Q: What is the target, and where does the binder sit on it?

A: It is MuYL_4750, a nucleoid-associated protein from Mucilaginibacter. The binder, a nanobody, sits mainly against two helical stretches and some neighbouring loop residues. Every structure here is predicted, and each effect comes from comparing modelled interfaces, with nothing measured.

Q: The target sequence is: MFDKLMQAQQMAGAMKQKLDAITVTGTAEGGKITVTANASKVIQSVTIDEGFLKEADKEQLEELMVIAINKAMTQADTASQSEMAAVTKDMFGGMGGLF

The starting nanobody, numbered sequentially rather than by an antibody scheme, is: QVQLVESGGGLVQAGGSLRLSCAASGNTFNVFLTGWYRQTPGSQRELVATIPGVNYGPAGNTNYVDSVKGRFTISGDNAKNTVYLQMSSLKPEDTAVYYCNLIRLDLDEARFLSYWGQGTQVTVSS

Here is the predicted structure of the unmutated complex.
Amino acid sequence: MFDKLMQAQQMAGAMKQKLDAITVTGTAEGGKITVTANASKVIQSVTIDEGFLKEADKEQLEELMVIAINKAMTQADTASQSEMAAVTKDMFGGMGGLF
Amino acid sequence: QVQLVESGGGLVQAGGSLRLSCAASGNTFNVFLTGWYRQTPGSQRELVATIPGVNYGPAGNTNYVDSVKGRFTISGDNAKNTVYLQMSSLKPEDTAVYYCNLIRLDLDEARFLSYWGQGTQVTVSS
């Protein structure tokens, strides 16, 4: 029991580290707004084209930000699902049924 | 945080088919593994099938207990947050309460969390 719990905790920690290291992006307005995040869904940066910033009104910018953020979050979900699937393949080879 | 509701059980003749559904609600992000287990009175809950990486998206390696290989198929529907167990060529030995299990990774605490449904009865008559 203790060994299985410690293995699960170590795996969860290792998975978190892998997801933290994976960078994803979401864009809006042809890349004039770019949101960068990791697969743990932490937003790391937002960039807005300087020329577009001068031309956009507040509501337009806010709407495009939502689009870019949601795209980045979708990419984070995709990346995390891929990493978790890869780890469970290895786990079932040696540790199937532990959960 | 996560609620699981199984459905689709019932009485069926040997050789018949059933499809079990496990609908998940609540915080279903970062699902690591979803599975079906079954239990008969007086026995421990036994693994039937698992599907990895489901926010009910693409399957990695599914796994099955030997007694159901070729007869049962686990699958998911991401749009419905639902995992299925398609059961074919059912035998009286498959009679049990079937439980859904979902394991997700909690990123804030870096821990796996496990959730169970209440179960659905499957009865296979000879």

Each variant is compared with the template, the best design so far. What does Thr50Ala do to the nanobody?

A: Computed binding holds steady, so the template stays. Thr50 in CDR2 rests against the target's Phe92, which the shorter alanine only grazes. That contact seems to contribute little.

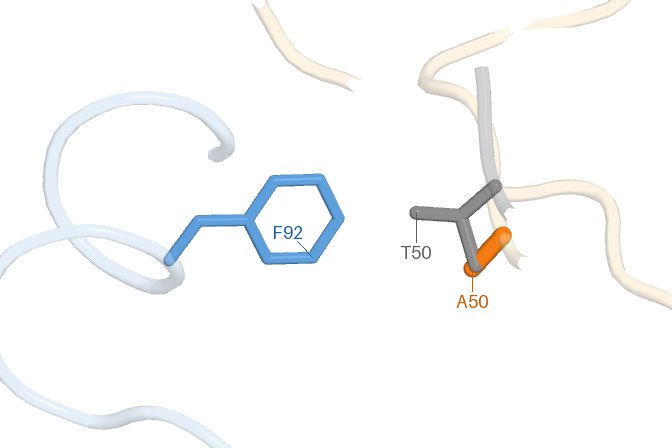
Thr50Ala beside the target's Phe92, with the old side chain gray, the new one orange and target residues blue. Throughout, dashed lines are the polar contacts of just the one model drawn; the description keeps to bonds found in a majority of the models.

Q: What about Phe32Gln + Leu107Thr?

A: Computed binding goes down sharply, and the pair is dropped. Phe32 in CDR1 lies against the target's Met11, Met84, Val87, Thr88 and Met91, and Leu107 in CDR3 against its Lys16 and Ser40. The variant has no reliable pose to inspect. Losing an aromatic ring from such a greasy patch is a plausible cause, but the two substitutions cannot be separated.

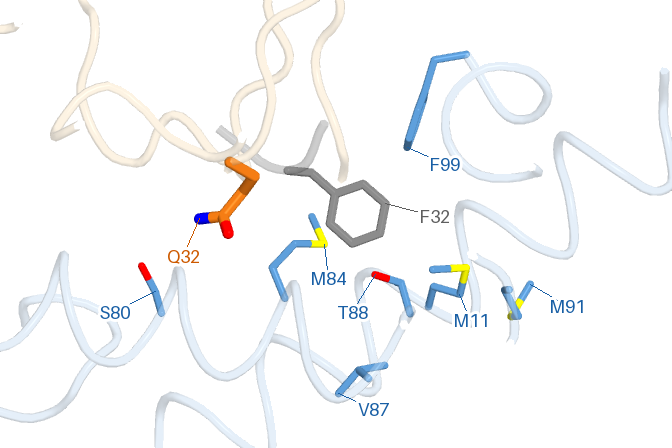
Phe32Gln with target residues including Met11, Met84, Val87, Thr88 and Met91.

Q: And Leu105Phe?

A: Computed binding goes up, making this the template. Leu105 in CDR3 touches the target's Ala12 and Met15. Phenylalanine keeps both and reaches Leu19 and Met84, probably filling a hydrophobic hollow between the helices more fully. The pose also shifts: the binder's Phe32, for instance, trades the target's Val87 for Ala8 and Phe92.

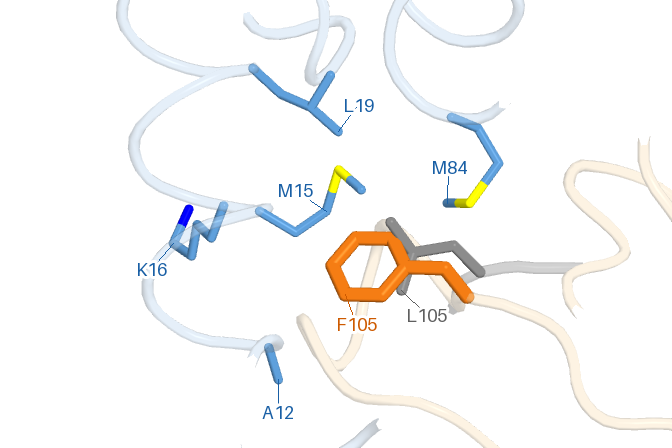
Leu105Phe with the target's Ala12, Met15, Lys16, Leu19 and Met84.

Q: How does Pro52Ala compare?

A: Computed binding is essentially unchanged, and proline stays. Pro52 in CDR2 meets the target's Thr88 and Phe92, while alanine keeps only Thr88. Neither the rigid ring nor its contact with Phe92 appears essential.

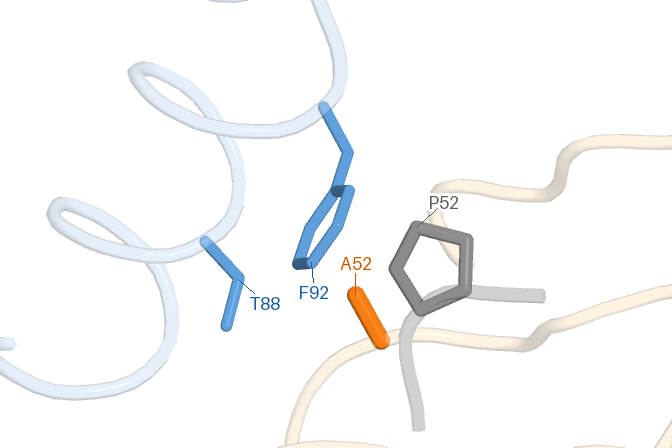
Pro52Ala with the target's Thr88 and Phe92.

Q: What happens with Phe32His?

A: It sends computed binding down and is not kept. Histidine still touches the target's Met84 and Phe92 and adds a hydrogen bond to Thr88, but gives up Ala8, Met11 and Met91. This single substitution suggests that broad nonpolar contact is worth more here than a hydrogen bond from a smaller, polar ring.

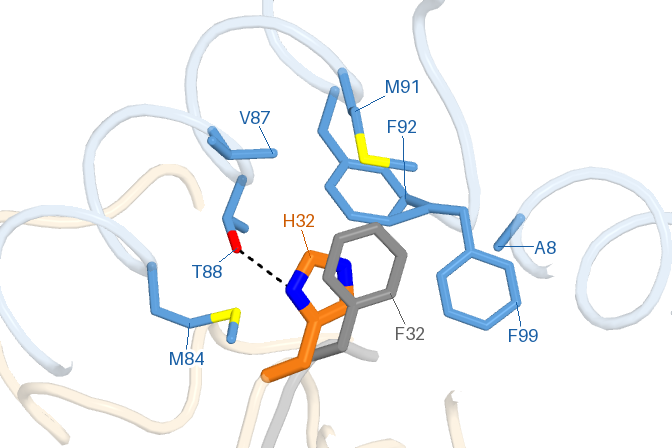
Phe32His with target residues including Ala8, Met84, Thr88, Met91 and Phe92.

Q: What comes of Leu33Ile + Phe112Ser?

A: Computed binding goes a long way down, so the template stands. At CDR1 position 33, isoleucine keeps the target's Phe92 but loses Lys4. Phe112 in CDR3 covers the target's Ala8, Gln9, Met11, Ala12 and Met84. Serine retains the first two and the backbone hydrogen bond to Gln9, and adds one to Ala8's backbone. The uncovered nonpolar surface may explain the fall, though isoleucine could share responsibility.

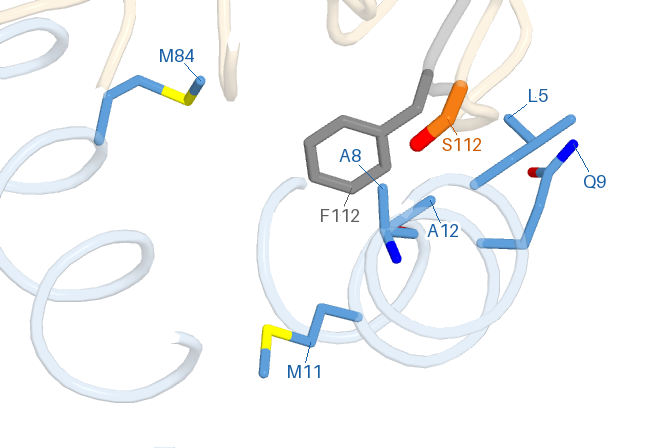
Phe112Ser with target residues including Ala8, Gln9, Met11, Ala12 and Met84.

Q: And Asn30Tyr + Leu33Asn?

A: With these, computed binding goes down, and neither is retained. In CDR1, tyrosine replaces Asn30's hydrogen bond to the target's Ser80 with packing against Ser80 and Met84. Asn33 makes no lasting contact where leucine met the target's Lys4 and Phe92, and the pose moves. Losing leucine's nonpolar contacts may be the cost, but tyrosine's own effect is unknown.

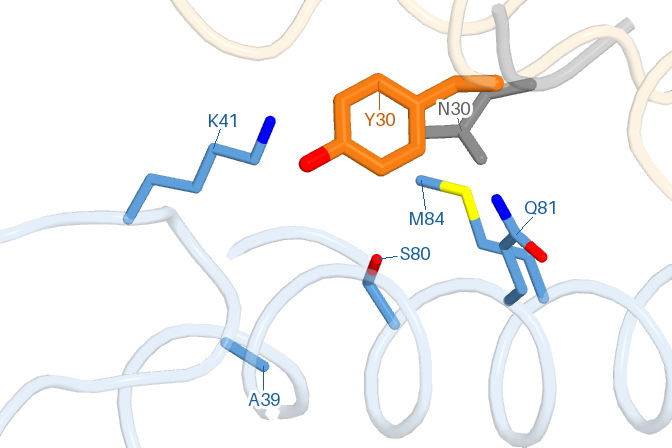
Asn30Tyr with target residues including Ser80, Gln81 and Met84.

Q: What does Phe29Asp + Leu33Gly do?

A: Computed binding goes down, leaving the template as it is. Phe29 in CDR1 leans on the target's Asp77 and Gln81, whereas aspartate only brushes Lys41. Glycine has no side chain to reach the target's Lys4 and Phe92. The nanobody repositions, and its Phe32 loses the target's Ala8 and Met11. Either substitution could be responsible.

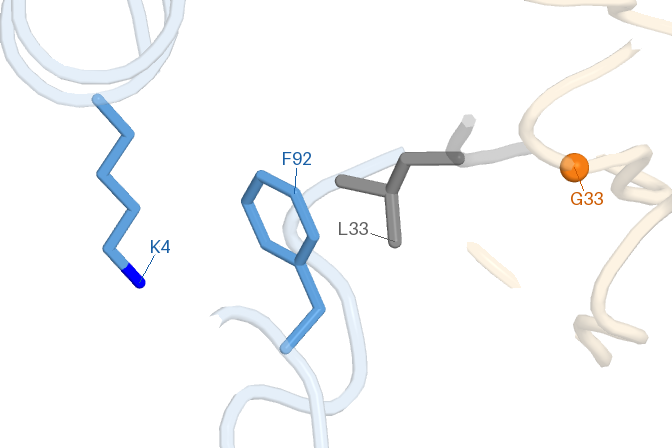
Leu33Gly with the target's Lys4 and Phe92.

Q: How about Asn30Leu + Val31Ile?

A: The pair takes computed binding up and joins the template. Leu30 gives up the hydrogen bond to the target's Ser80 but lies along Ser80, Gln81 and Met84. Its CDR1 neighbour at 31 hardly reaches the target's Met84 as either valine or isoleucine. Added nonpolar contact from leucine is the likelier explanation, though it is not tested alone.

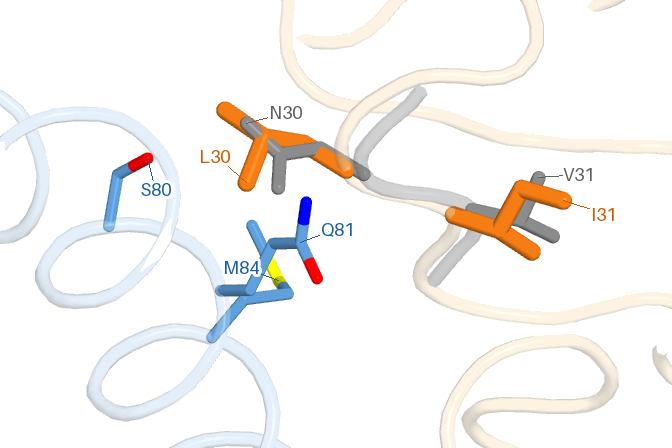
Asn30Leu + Val31Ile with the target's Ser80, Gln81 and Met84.

Q: What is the effect of Phe32Glu + Leu107Gln?

A: Computed binding goes down steeply, and both are discarded. Glu32 hydrogen-bonds to the target's Thr88 but loses Ala8 and Met91. Gln107 only skims the target's Lys16 and Ser40, where leucine sat against Ser40 and Lys41, and the pose changes. A charge beside the target's Met84 and Phe92 is probably costly, in line with the other polar replacements at 32, although glutamine may contribute.

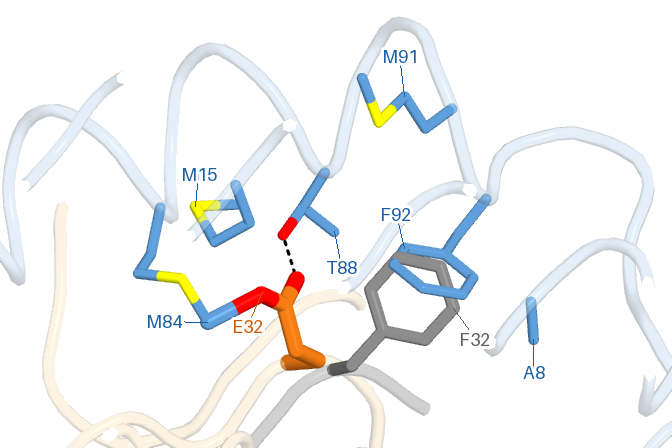
Phe32Glu with target residues including Ala8, Met84, Thr88, Met91 and Phe92.

Q: And Ile103Arg + Phe105Glu?

A: Computed binding goes far down, so the template is unchanged. Ile103 in CDR3 contacts the target's Lys4 and Leu5, and Phe105 its Ala12, Met15, Lys16, Leu19 and Met84. No dependable pose emerges for the variant. Both substitutions put charges where nonpolar side chains sat, which presumably suits this surface poorly.

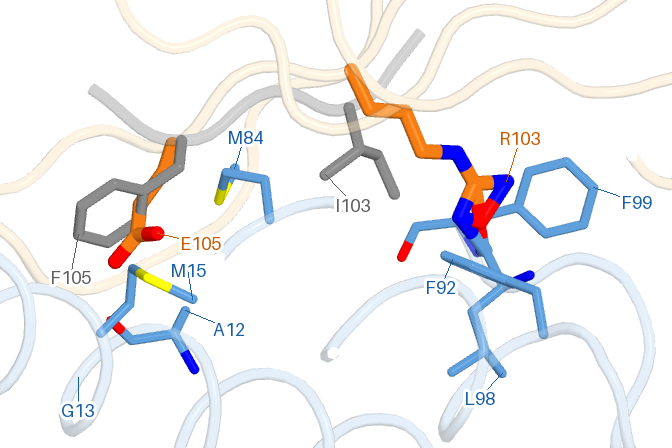
Ile103Arg + Phe105Glu with target residues including Ala12, Met15, Met84, Phe92 and Phe99.

Q: What does Thr34Ser + Phe105Trp give?

A: Computed binding goes up, and both are carried forward. Position 34 in CDR1 has no persistent target contact before or after. Trp105 meets the same target residues as phenylalanine, so the contacts alone do not explain the gain. Its larger ring may fill the hollow better, but an indirect effect of serine remains possible.

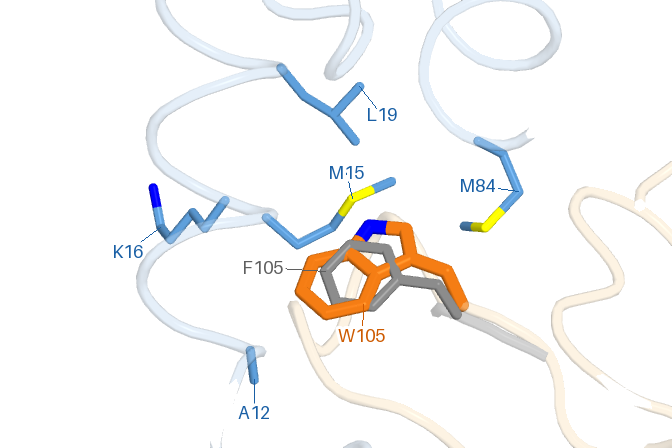
Phe105Trp with the target's Ala12, Met15, Lys16, Leu19 and Met84.

Q: How does Val54Thr + Ile103Thr fare?

A: Down goes computed binding, and the template is kept. At CDR2 position 54, threonine holds on to the target's Met84 and exchanges Gln81 for Ala85. Thr103 scarcely reaches the target's Leu5, where isoleucine pressed on both Lys4 and Leu5. Each substitution makes a nonpolar contact site more polar, and either may matter.

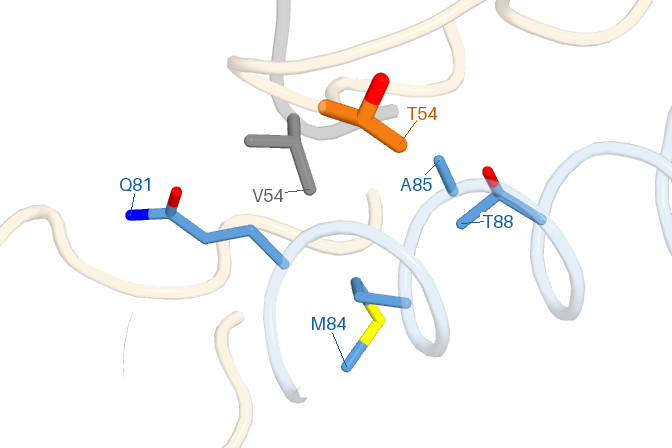
Val54Thr with the target's Gln81, Met84, Ala85 and Thr88.

Q: What about Gly53Thr + Arg111Ile?

A: Computed binding goes down, so neither is adopted. Before and after, position 53 in CDR2 only grazes the target's Thr88, and position 111 in CDR3 its Gln9 and Ala12. The binder's Val54 loses the target's Gln81, but the contacts offer no clear explanation. Replacing a flexible glycine might strain the loop.

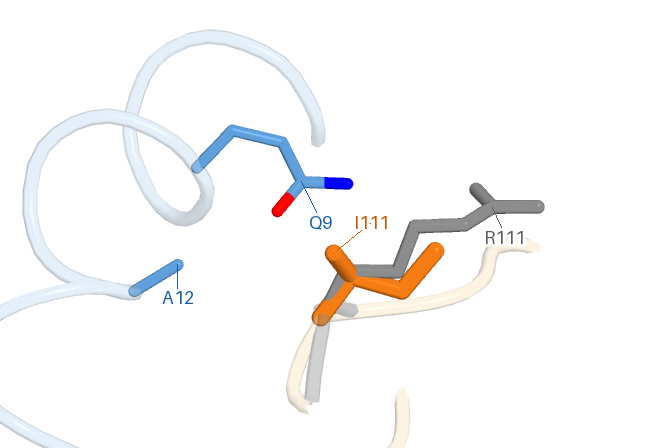
Arg111Ile with the target's Gln9 and Ala12.

Q: And Phe29Asp + Ser114Asp?

A: Computed binding stays about level, and the template remains. Asp29 loses phenylalanine's contacts with the target's Asp77 and Gln81, while position 114 in CDR3 touches the target's Leu5 either way. Unless the substitutions offset each other, Phe29 is dispensable. That hints that Leu33Gly drove the earlier fall with Phe29Asp, although the template differed.

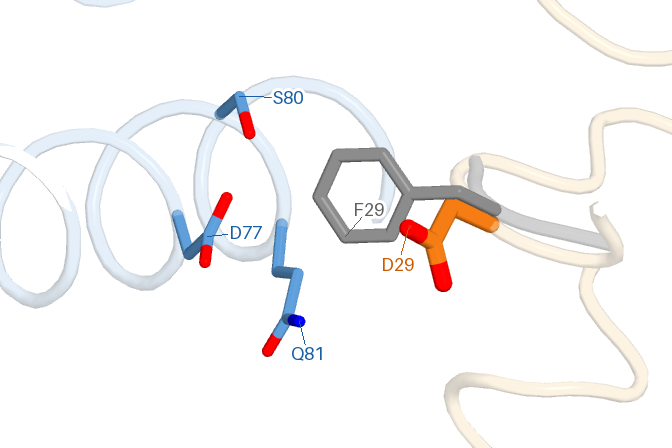
Phe29Asp with the target's Asp77, Ser80 and Gln81.

Q: What does Ala110Ser do?

A: There is no real change in computed binding, so alanine stays. Both small side chains at this CDR3 position rest against the target's Lys16, and the added hydroxyl seems to be tolerated without helping.

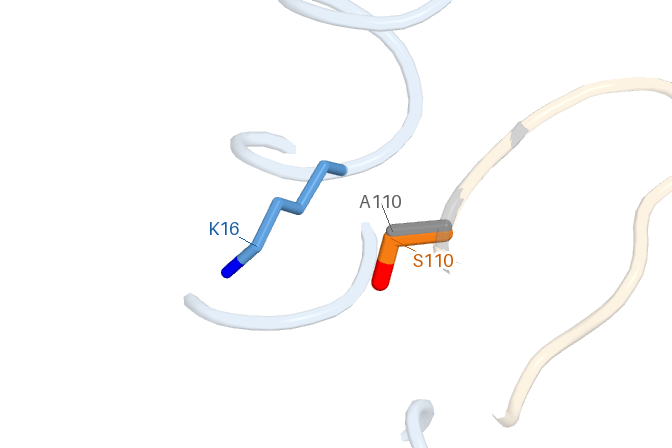
Ala110Ser beside the target's Lys16.

Q: And Phe112His?

A: Computed binding goes down heavily, and phenylalanine is retained. Phe112 lies over the target's Ala8, Gln9 and Ala12, with a backbone hydrogen bond to Gln9. With histidine, no trustworthy pose is found. As the only substitution, it suggests that this alanine-rich helix face needs a nonpolar ring, which also fits the fall with serine.

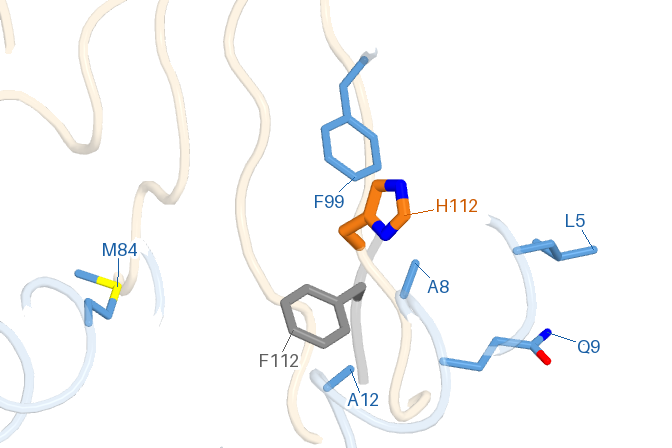
Phe112His with target residues including Leu5, Ala8, Gln9, Ala12 and Met84.

Q: Which design is best overall?

A: The one carrying Asn30Leu + Val31Ile + Thr34Ser + Leu105Trp. Its computed binding is far above the start's, and its interface is predicted with confidence.

Its sequence is: QVQLVESGGGLVQAGGSLRLSCAASGNTFLIFLSGWYRQTPGSQRELVATIPGVNYGPAGNTNYVDSVKGRFTISGDNAKNTVYLQMSSLKPEDTAVYYCNLIRWDLDEARFLSYWGQGTQVTVSS

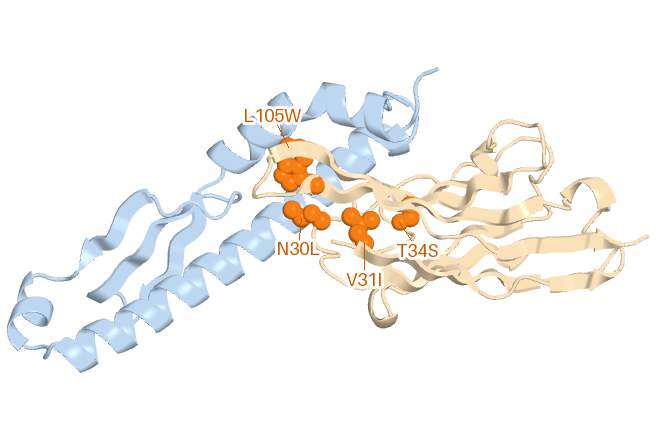
The whole final complex, with the target pale blue, the binder pale orange and side chains that differ from the start as orange spheres.

Q: What does this target want from a binder?

A: The predictions favor three aromatic anchors, each supported by a single substitution. The binder's position 105 suits a large ring, phenylalanine or tryptophan, against the target's Ala12, Met15, Leu19 and Met84. Phe32 covers the target's Met84, Met91 and Phe92, and Phe112 its Ala8, Gln9 and Ala12.

Around these, the predictions lean toward aliphatic side chains at binder positions 30, 33 and 103, and perhaps 54 and 107, though that evidence comes from paired substitutions. Positions 50, 52 and 110 tolerate small changes, and 29 and 114 accept aspartate together. The main thing to avoid is a polar or charged side chain at an anchor: even when it gains a hydrogen bond, computed binding goes down.